A leucine on the last helix of a HEPN domain-containing protein from Nostocales lay where both chains of the starting antibody Fv met their target. Around it ran a mostly helical surface, drawn largely from the two ends of the target's sequence.

Target sequence: MEDYQAAFMERHTDTETLNPIRKIGAMHFGGVTIECLLKAIICNTLPGVTSQNLRTHSYAELLKQHNKLKSKIDNFSEVRKWLDQVENPMGQHFIDMRYSGIEPDELNYKRWLHAYQSIKSWLLRQATQL

Starting antibody: VH: QVQLQQSGPELVRPGVSVKISCKGSGYTSTNQYMHWVKQSHAESLEWIGVIDLDDRETNYNQKFKDKATMTVDISSSTAYLELARLTSEDSAIYYCARATKLFNLLQYWGQGTLVTVSS VL: DIVMTQTPKFLLVSAGDKVTITCKASQSIQLFVTWYQQKPGQSPKLLIYYSDLRYAGVPDRFTGSGYGTDFTFTISTVQAEDLAVYFCQQLYEKPWTFGGGTKVEIK

Here is the predicted structure of the unmutated complex.
């Protein structure tokens, strides 16, 4: 079985290593970091959910597995905005950033970084309450 | 509500073994760990190890590998710490602490079990 | 093993004072530090996790910060009930080692 908690820690390290010098890589791995965190929360708070149920890069598909977490996110528009920004940096999915050669400008990168840090902290708090 | 109740104080001679119990209540799901922590004095905490409450797999701090044995009886919701061949250096308060497997945060602690080894 | 060096060992303060406690890790642990409070005769109680996140029910006067090797725990306006020993613990790499503790007394 995949260890999504360990994967979160490793991808968090990758993201922090790349930020702020390798912005495209940071946006890509930042998205993967939040994907791993969502998967870790789902697997550890819901009985009967395994890695086979979670084979997607879509945050929307992951949240369909966890009605309580999805409801919390849907009820707080700032959190929804952070999550959307992290899933879709610069208007494309974070997984597709690996094909991009176009650097974000500083304002767009700072906006992404704020959303990434905010959603990470928010999800970590929810993980102790679910 | 999660509650951890540990067995009472032990006063023992050097060379014997002691087995401490930690009975849990107020939890209903899998994906739980039980940790054990030694407190030799007010400012000395040491992580002994962790036992998986689902499959009984253990991971020990290497310092305690030959001293401590962690087990669990899932049917009675009771975890055990056995300390072998006690010396005066083993005199301490021993805590059980439970965490979900997510992030290994020691959220719930037992009241502690005082072990005193006297000659 | 990762060594957590906690300072100071002892603080004697007045109610309303600011308390600052530091932990220094022997190698980077990123944000993976927790802080505990142990009141006399009690078990440790989790206050702060992942460097700066307050656990449920923990008052706002308790804060944490830091990244990498240098971590700080602060009580902004200490109260009489905050008399305790405070510990950091790293959760980055097993064994999950603790700092040496800081005894806070209120005069």
């Amino acid at each position: 079985m995949e260890d999504y908690q360990a994967a979160f820690m490793e991808r968090h390290t990758d993201t922090e290593t790349l930020n702020p010098i390798r912005k495209i890589g940071a946006m890509h791995f930042g998205g993967v970091t939040i994907e791993c965190l969502l998967k870790a929360i789902i697997c550890n708070t819901l009985p009967g959910v395994t890695s086979q149920n979670l084979r997607t890069h879509s945050y929307a598909e992951l949240l369909k597995q966890h009605n309580k977490l999805k409801s919390k996110i849907d009820n707080f528009s700032e959190v929804r905005k952070w999550l959307d920004q992290v899933e879709n940096p610069m208007g494309q999915h974070f997984i597709d950033m690996r094909y991009s050669g176009i650097e974000p400008d500083e304002l767009n990168y700072k906006r992404w970084l704020h959303a990434y840090q905010s959603i990470k902290s928010w999800l970590l708090r929810q993980a102790t309450q679910l | 509500q999660v509650q951890l109740q540990q067995s009472g104080p032990e006063l023992v001679r050097p060379g014997v073994s002691v087995k401490i119990s930690c009975k849990g209540s107020g939890y209903t799901s899998t994906n739980q760990y039980m940790h054990w922590v030694k407190q030799s004095h007010a400012e000395s905490l040491e992580w002994i190890g962790v036992i998986d409450l689902d499959d009984r797999e253990t991971n020990y701090n290497q310092k305690f590998k030959d001293k401590a044995t962690m087990t669990v009886d899932i049917s009675s919701s009771t975890a055990y710490l056995e300390l072998a061949r006690l010396t005066s250096e083993d005199s301490a308060i021993y805590y059980c602490a439970r965490a979900t497997k997510l992030f290994n945060l020691l959220q719930y602690w037992g009241q502690g079990t005082l072990v005193t080894v006297s000659s | 093993d990762i060594v957590m060096t906690q300072t100071p060992k002892f603080l004697l303060v007045s109610a309303g004072d600011k308390v600052t406690i530091t932990c220094k890790a022997s190698q980077s642990i990123q944000l993976f530090v927790t802080w505990y409070q142990q009141k006399p005769g009690q078990s440790p109680k989790l206050l702060i996790y992942y460097s700066d996140l307050r656990y449920a029910g923990v008052p706002d006067r308790f804060t944490g910060s830091g990244y990498g090797t240098d971590f700080t725990f602060t009580i902004s306006t200490v109260q009489a009930e905050d008399l305790a020993v405070y510990f950091c613990q790293q959760l980055y790499e097993k064994p999950w080692t603790f700092g040496g503790g800081t005894k806070v007394e209120i005069k």

That leucine was Leu124, with numbering sequential along each chain rather than by an antibody scheme. All structures and changes in binding here were computed, not measured. Each variant was built on, and compared with, the best design up to that point, called the reference.

The first variant was light-chain p.Tyr50Phe/p.Arg54Gln, both in CDR-L2. Tyr50 had rested against the target's Leu124, while Arg54 had no lasting contact. The variant was predicted to bind more strongly than the starting antibody and became the reference. Phe50 stayed on Leu124, and Gln54 made no steady contact. Losing a hydroxyl beside a leucine may have helped, though this pair alone could not separate the edits.

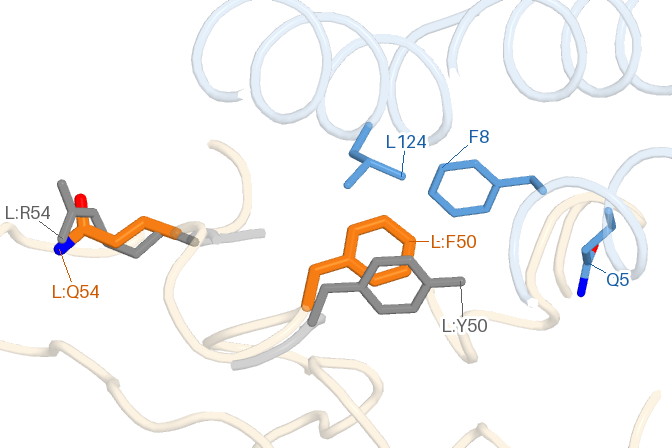
Light-chain p.Tyr50Phe/p.Arg54Gln near the target's Gln5, Phe8 and Leu124, with old side chains gray, new ones orange and target residues blue. Dashes in these pictures mark polar contacts in a single prediction; the text goes by what most predictions agree on, which may be fewer bonds.

Light-chain p.Phe32Asn replaced a CDR-L1 ring that lay against the target's Phe8 and Met9. The modelled interaction was essentially unaffected, and the reference stood. Asn32 only grazed Met9, suggesting that the ring was dispensable.

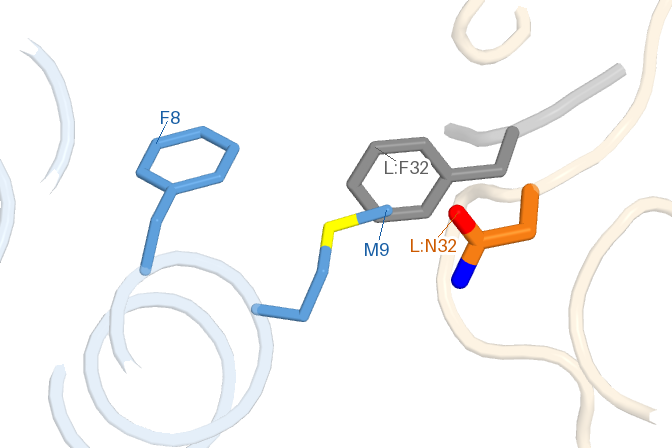
Light-chain p.Phe32Asn beside the target's Phe8 and Met9.

Heavy-chain p.Phe103Ala changed a CDR-H3 residue that touched the target's Gln5, Phe8, Leu37 and Leu124, and hydrogen-bonded to Gln5 through its backbone. The predicted change in binding was a large decrease, and the edit was dropped. The complex could not be modelled with confidence. A methyl group probably could not fill the hydrophobic space that the ring had occupied.

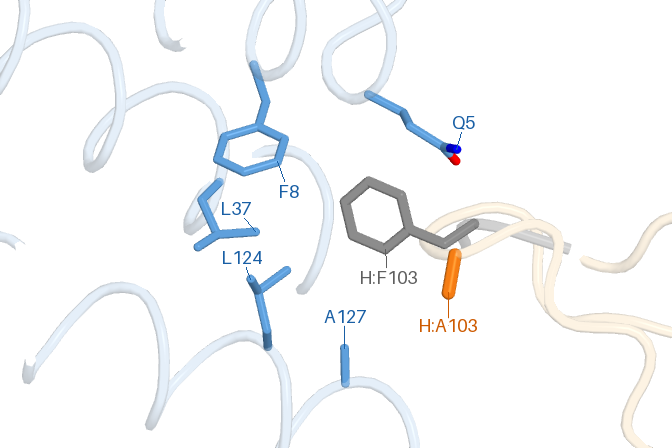
Heavy-chain p.Phe103Ala with the target's Gln5, Phe8, Leu37, Leu124 and Ala127.

Also in CDR-H3, heavy-chain p.Thr100Lys replaced a threonine that just brushed the target's Ala127. Predicted recognition improved, making this the new reference. Lys100 hydrogen-bonded to the backbone of the target's Thr128 and Leu130. Its length and positive charge likely suited the exposed carbonyl oxygens where the helix ends.

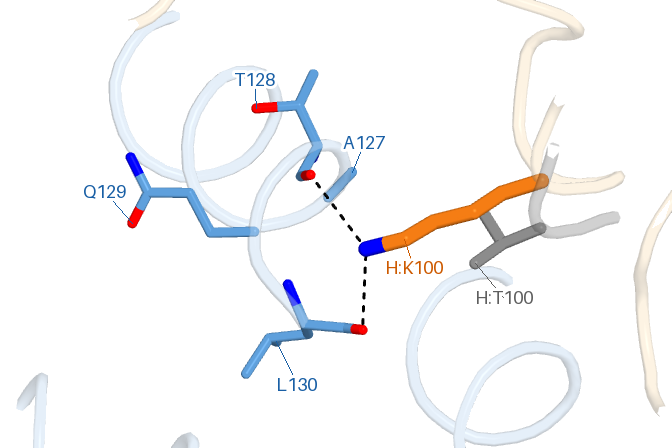
Heavy-chain p.Thr100Lys beside the target's Ala127, Thr128, Gln129 and Leu130.

Light-chain p.Phe50Tyr restored the hydroxyl to the ring lying on the target's Leu124. With this edit, the antibody was expected to bind less readily, so Phe50 stayed. Tyr50 still touched Leu124, but heavy-chain hydrogen bonds to the backbone of the target's Asn44 and Thr128 disappeared. This isolated a preference for phenylalanine, perhaps because a hydroxyl is costly to accommodate against a nonpolar patch.

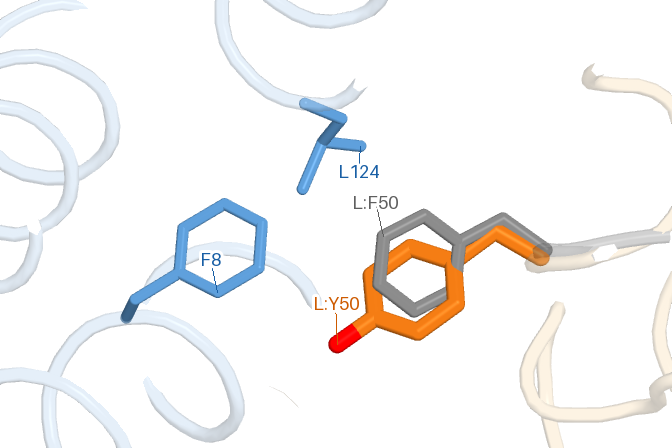
Light-chain p.Phe50Tyr near the target's Phe8 and Leu124.

Light-chain p.Tyr49Gln altered a framework residue that leaned on the target's Arg125 and Thr128. Computed recognition remained about the same, and the reference was retained. Gln49 touched Thr128 and hydrogen-bonded to it, while light-chain Leu53 lost contact with the target's Leu124. The new bond may simply have offset the lost packing.

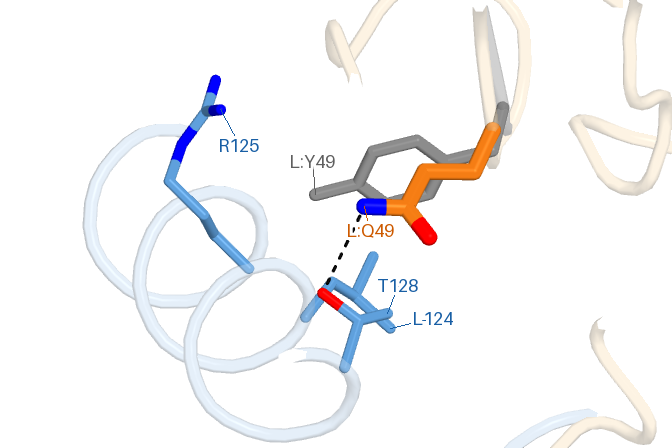
Light-chain p.Tyr49Gln with the target's Leu124, Arg125 and Thr128.

Light-chain p.Leu31Tyr/p.Leu53His exchanged two leucines for rings. Leu31, in CDR-L1, had touched the target's His12, and Leu53, in CDR-L2, had covered Ser121, Leu124 and Arg125. It seemed from the prediction that this variant bound far less strongly than the reference, and it was discarded. No reliable pose emerged. Either ring might have crowded the helices, but neither could be singled out.

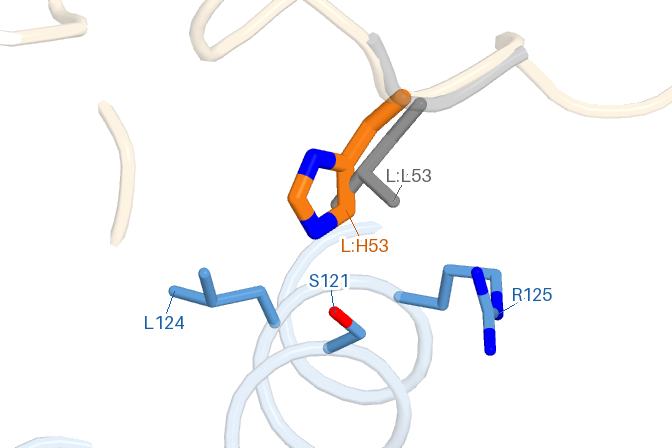
Light-chain p.Leu53His, laid onto the reference's pose, with the target's Ser121, Leu124 and Arg125.

Heavy-chain p.Lys100Gly/p.Phe103Leu changed both the lysine bonded to the target's tail and the ring set among its Gln5, Phe8, Leu37, Leu124 and Ala127. The predicted interaction suffered, and neither edit was kept. Gly100 had no steady partner, and Leu103 made only glancing contacts, no longer reaching Phe8 or Leu37. Both losses plausibly contributed.

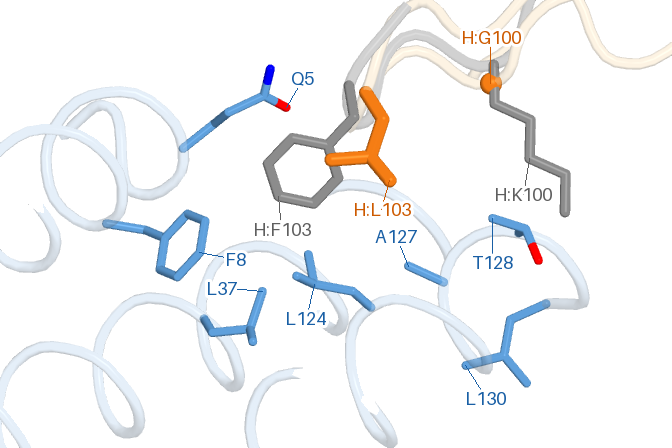
Heavy-chain p.Lys100Gly/p.Phe103Leu with the target's Gln5, Phe8, Leu37, Leu124, Thr128 and Leu130.

Heavy-chain p.Leu102Tyr enlarged a CDR-H3 residue nestled against the target's Ala40, Ile41, Asn44 and Ala127. The computed effect was a steep fall in binding, so Leu102 remained. Tyr102 touched Gln5 and Asn44 but left the nonpolar residues behind, and heavy-chain Lys100 lost its bond to the target's Thr128. The recess was probably too small for a tyrosine.

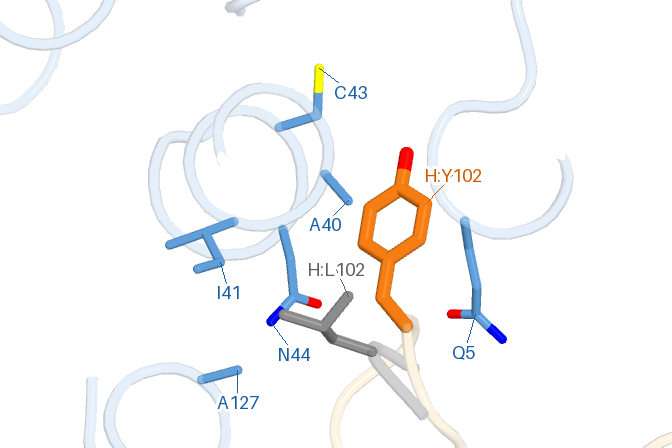
Heavy-chain p.Leu102Tyr among the target's Gln5, Ala40, Ile41, Asn44 and Ala127.

Light-chain p.Leu53Phe put a larger hydrophobic group where leucine had met the target's Ser121, Leu124 and Arg125. Modelled recognition was much poorer than in the reference, and the edit was set aside. Phe53 touched Phe8, His12, Lys120 and Leu124 instead. Hydrogen bonds from light-chain Gln30 to the target's Thr13, and from heavy-chain Lys100 to its Thr128, were lost. The ring apparently found room only by disturbing the fit elsewhere.

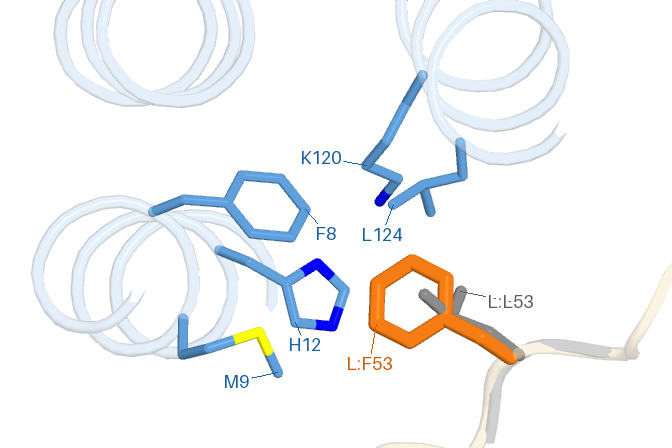
Light-chain p.Leu53Phe, with the reference laid onto the new pose, near the target's Phe8, His12, Lys120 and Leu124.

Light-chain p.Tyr49Phe removed the hydroxyl from the framework ring beside the target's Arg125 and Thr128. The antibody was now predicted to bind more readily, and this became the reference. Phe49 kept both contacts and added Leu124, while light-chain Tyr55 came against the target's Thr128. A wholly nonpolar ring may have settled onto this helix better than either tyrosine or glutamine.

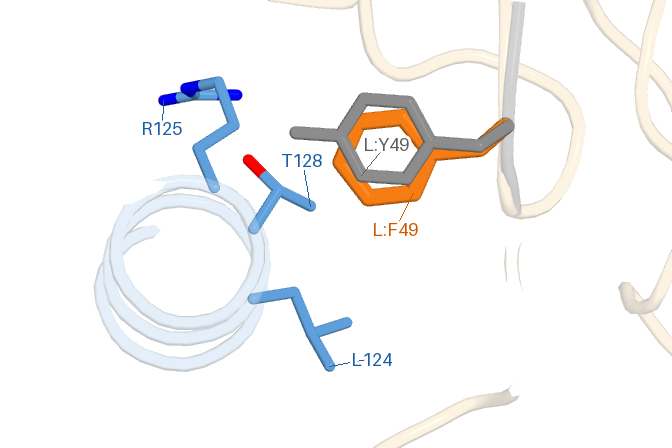
Light-chain p.Tyr49Phe with the target's Leu124, Arg125 and Thr128.

Heavy-chain p.Lys100Met/p.Leu105Gly changed two CDR-H3 residues near the target's Thr128. Lys100 had bonded to its backbone, and Leu105 had touched it lightly. Predicted recognition was far poorer, leaving the reference in place. The pose shifted, with Met100 merely skimming Thr128 and Gly105 making no lasting contact. Methionine lacks lysine's hydrogen-bonding amine and glycine could have loosened the loop, so either might have been responsible.

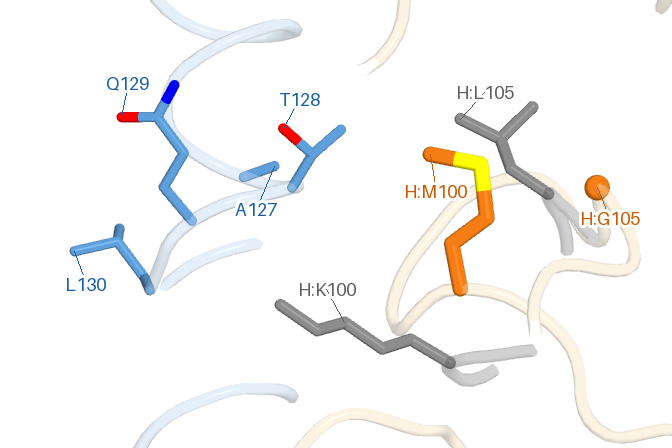
Heavy-chain p.Lys100Met/p.Leu105Gly near the target's Ala127, Thr128, Gln129 and Leu130.

Light-chain p.Leu53Val shortened the side chain lying across the target's Ser121, Leu124 and Arg125. In the model, the variant appeared to bind more strongly than the reference, which it replaced. Val53 kept Ser121 and Leu124, but neither it nor light-chain Phe49 touched Arg125. No added contact explained the gain, although the result with phenylalanine also suggested that space here was tight.

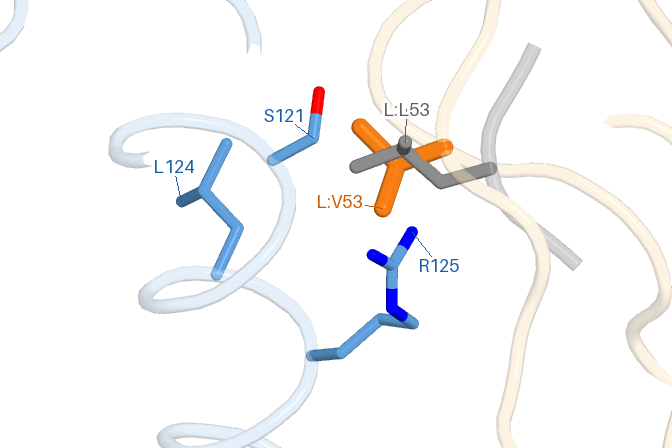
Light-chain p.Leu53Val against the target's Ser121, Leu124 and Arg125.

Heavy-chain p.Leu105Ile came together with light-chain p.Phe32Leu. Leu105 had been in faint contact with the target's Thr128, and Phe32 had rested on its Met9. The computed interaction benefited, and both edits entered the reference. Ile105 still only brushed Thr128. Leu32 stayed on Met9, joined there by light-chain Gln30 and Leu31. CDR-L1 may have fitted more closely around the methionine, but neither edit was tested alone.

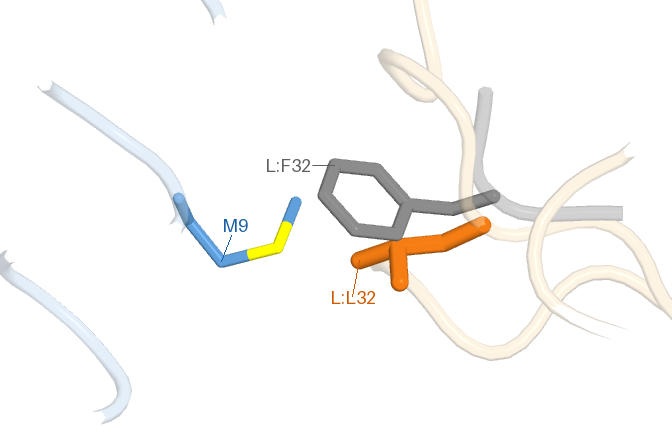
Light-chain p.Phe32Leu beside the target's Met9.

Heavy-chain p.Lys100Thr and light-chain p.Phe50Tyr restored two starting residues. Lys100 had bonded to the backbone of the target's Thr128 and Leu130, and Phe50 had touched its Phe8 and Leu124. The predicted change in binding was a decrease, so the reference held. Tyr50 kept the ring contacts, but Thr100 made no steady contact. This agreed with the earlier single edits at both positions.

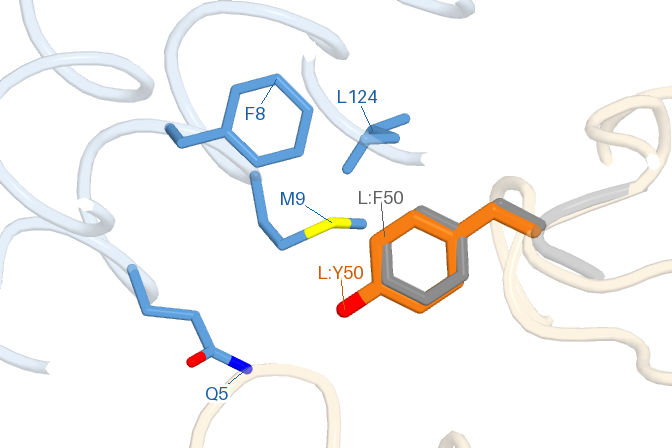
Light-chain p.Phe50Tyr near the target's Gln5, Phe8, Met9 and Leu124.

The best design therefore carried heavy-chain p.Thr100Lys/p.Leu105Ile and light-chain p.Phe32Leu/p.Tyr49Phe/p.Tyr50Phe/p.Leu53Val/p.Arg54Gln. It was predicted to bind far better than the starting antibody, with a confidently modelled interface.

Final antibody: VH: QVQLQQSGPELVRPGVSVKISCKGSGYTSTNQYMHWVKQSHAESLEWIGVIDLDDRETNYNQKFKDKATMTVDISSSTAYLELARLTSEDSAIYYCARAKKLFNILQYWGQGTLVTVSS VL: DIVMTQTPKFLLVSAGDKVTITCKASQSIQLLVTWYQQKPGQSPKLLIFFSDVQYAGVPDRFTGSGYGTDFTFTISTVQAEDLAVYFCQQLYEKPWTFGGGTKVEIK

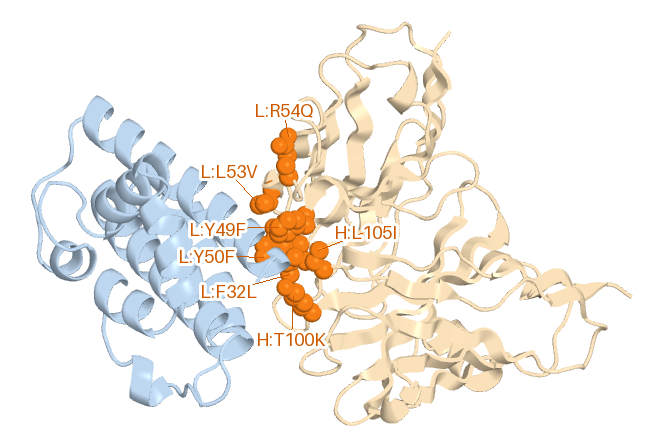
The whole final complex, with the target pale blue, the antibody pale orange and side chains that differ from the start shown as orange spheres.

For this target, the predictions favored nonpolar side chains of well-matched size around Leu124. Heavy-chain Phe103 reached between the target's Phe8, Leu37 and Leu124, and heavy-chain Leu102 fitted against Ala40, Ile41 and Ala127. On the light chain, phenylalanine was preferred to tyrosine at positions 49 and 50, and a compact valine at 53. Position 32 was more forgiving, with leucine on the target's Met9 in the best design. The clearest polar gain came from heavy-chain Lys100, long enough to hydrogen-bond to the backbone of the target's tail.

The predictions argued against shrinking heavy-chain Phe103, giving up heavy-chain Lys100, restoring the hydroxyls at light-chain positions 49 and 50, and putting a bulky ring at heavy-chain position 102 or light-chain position 53.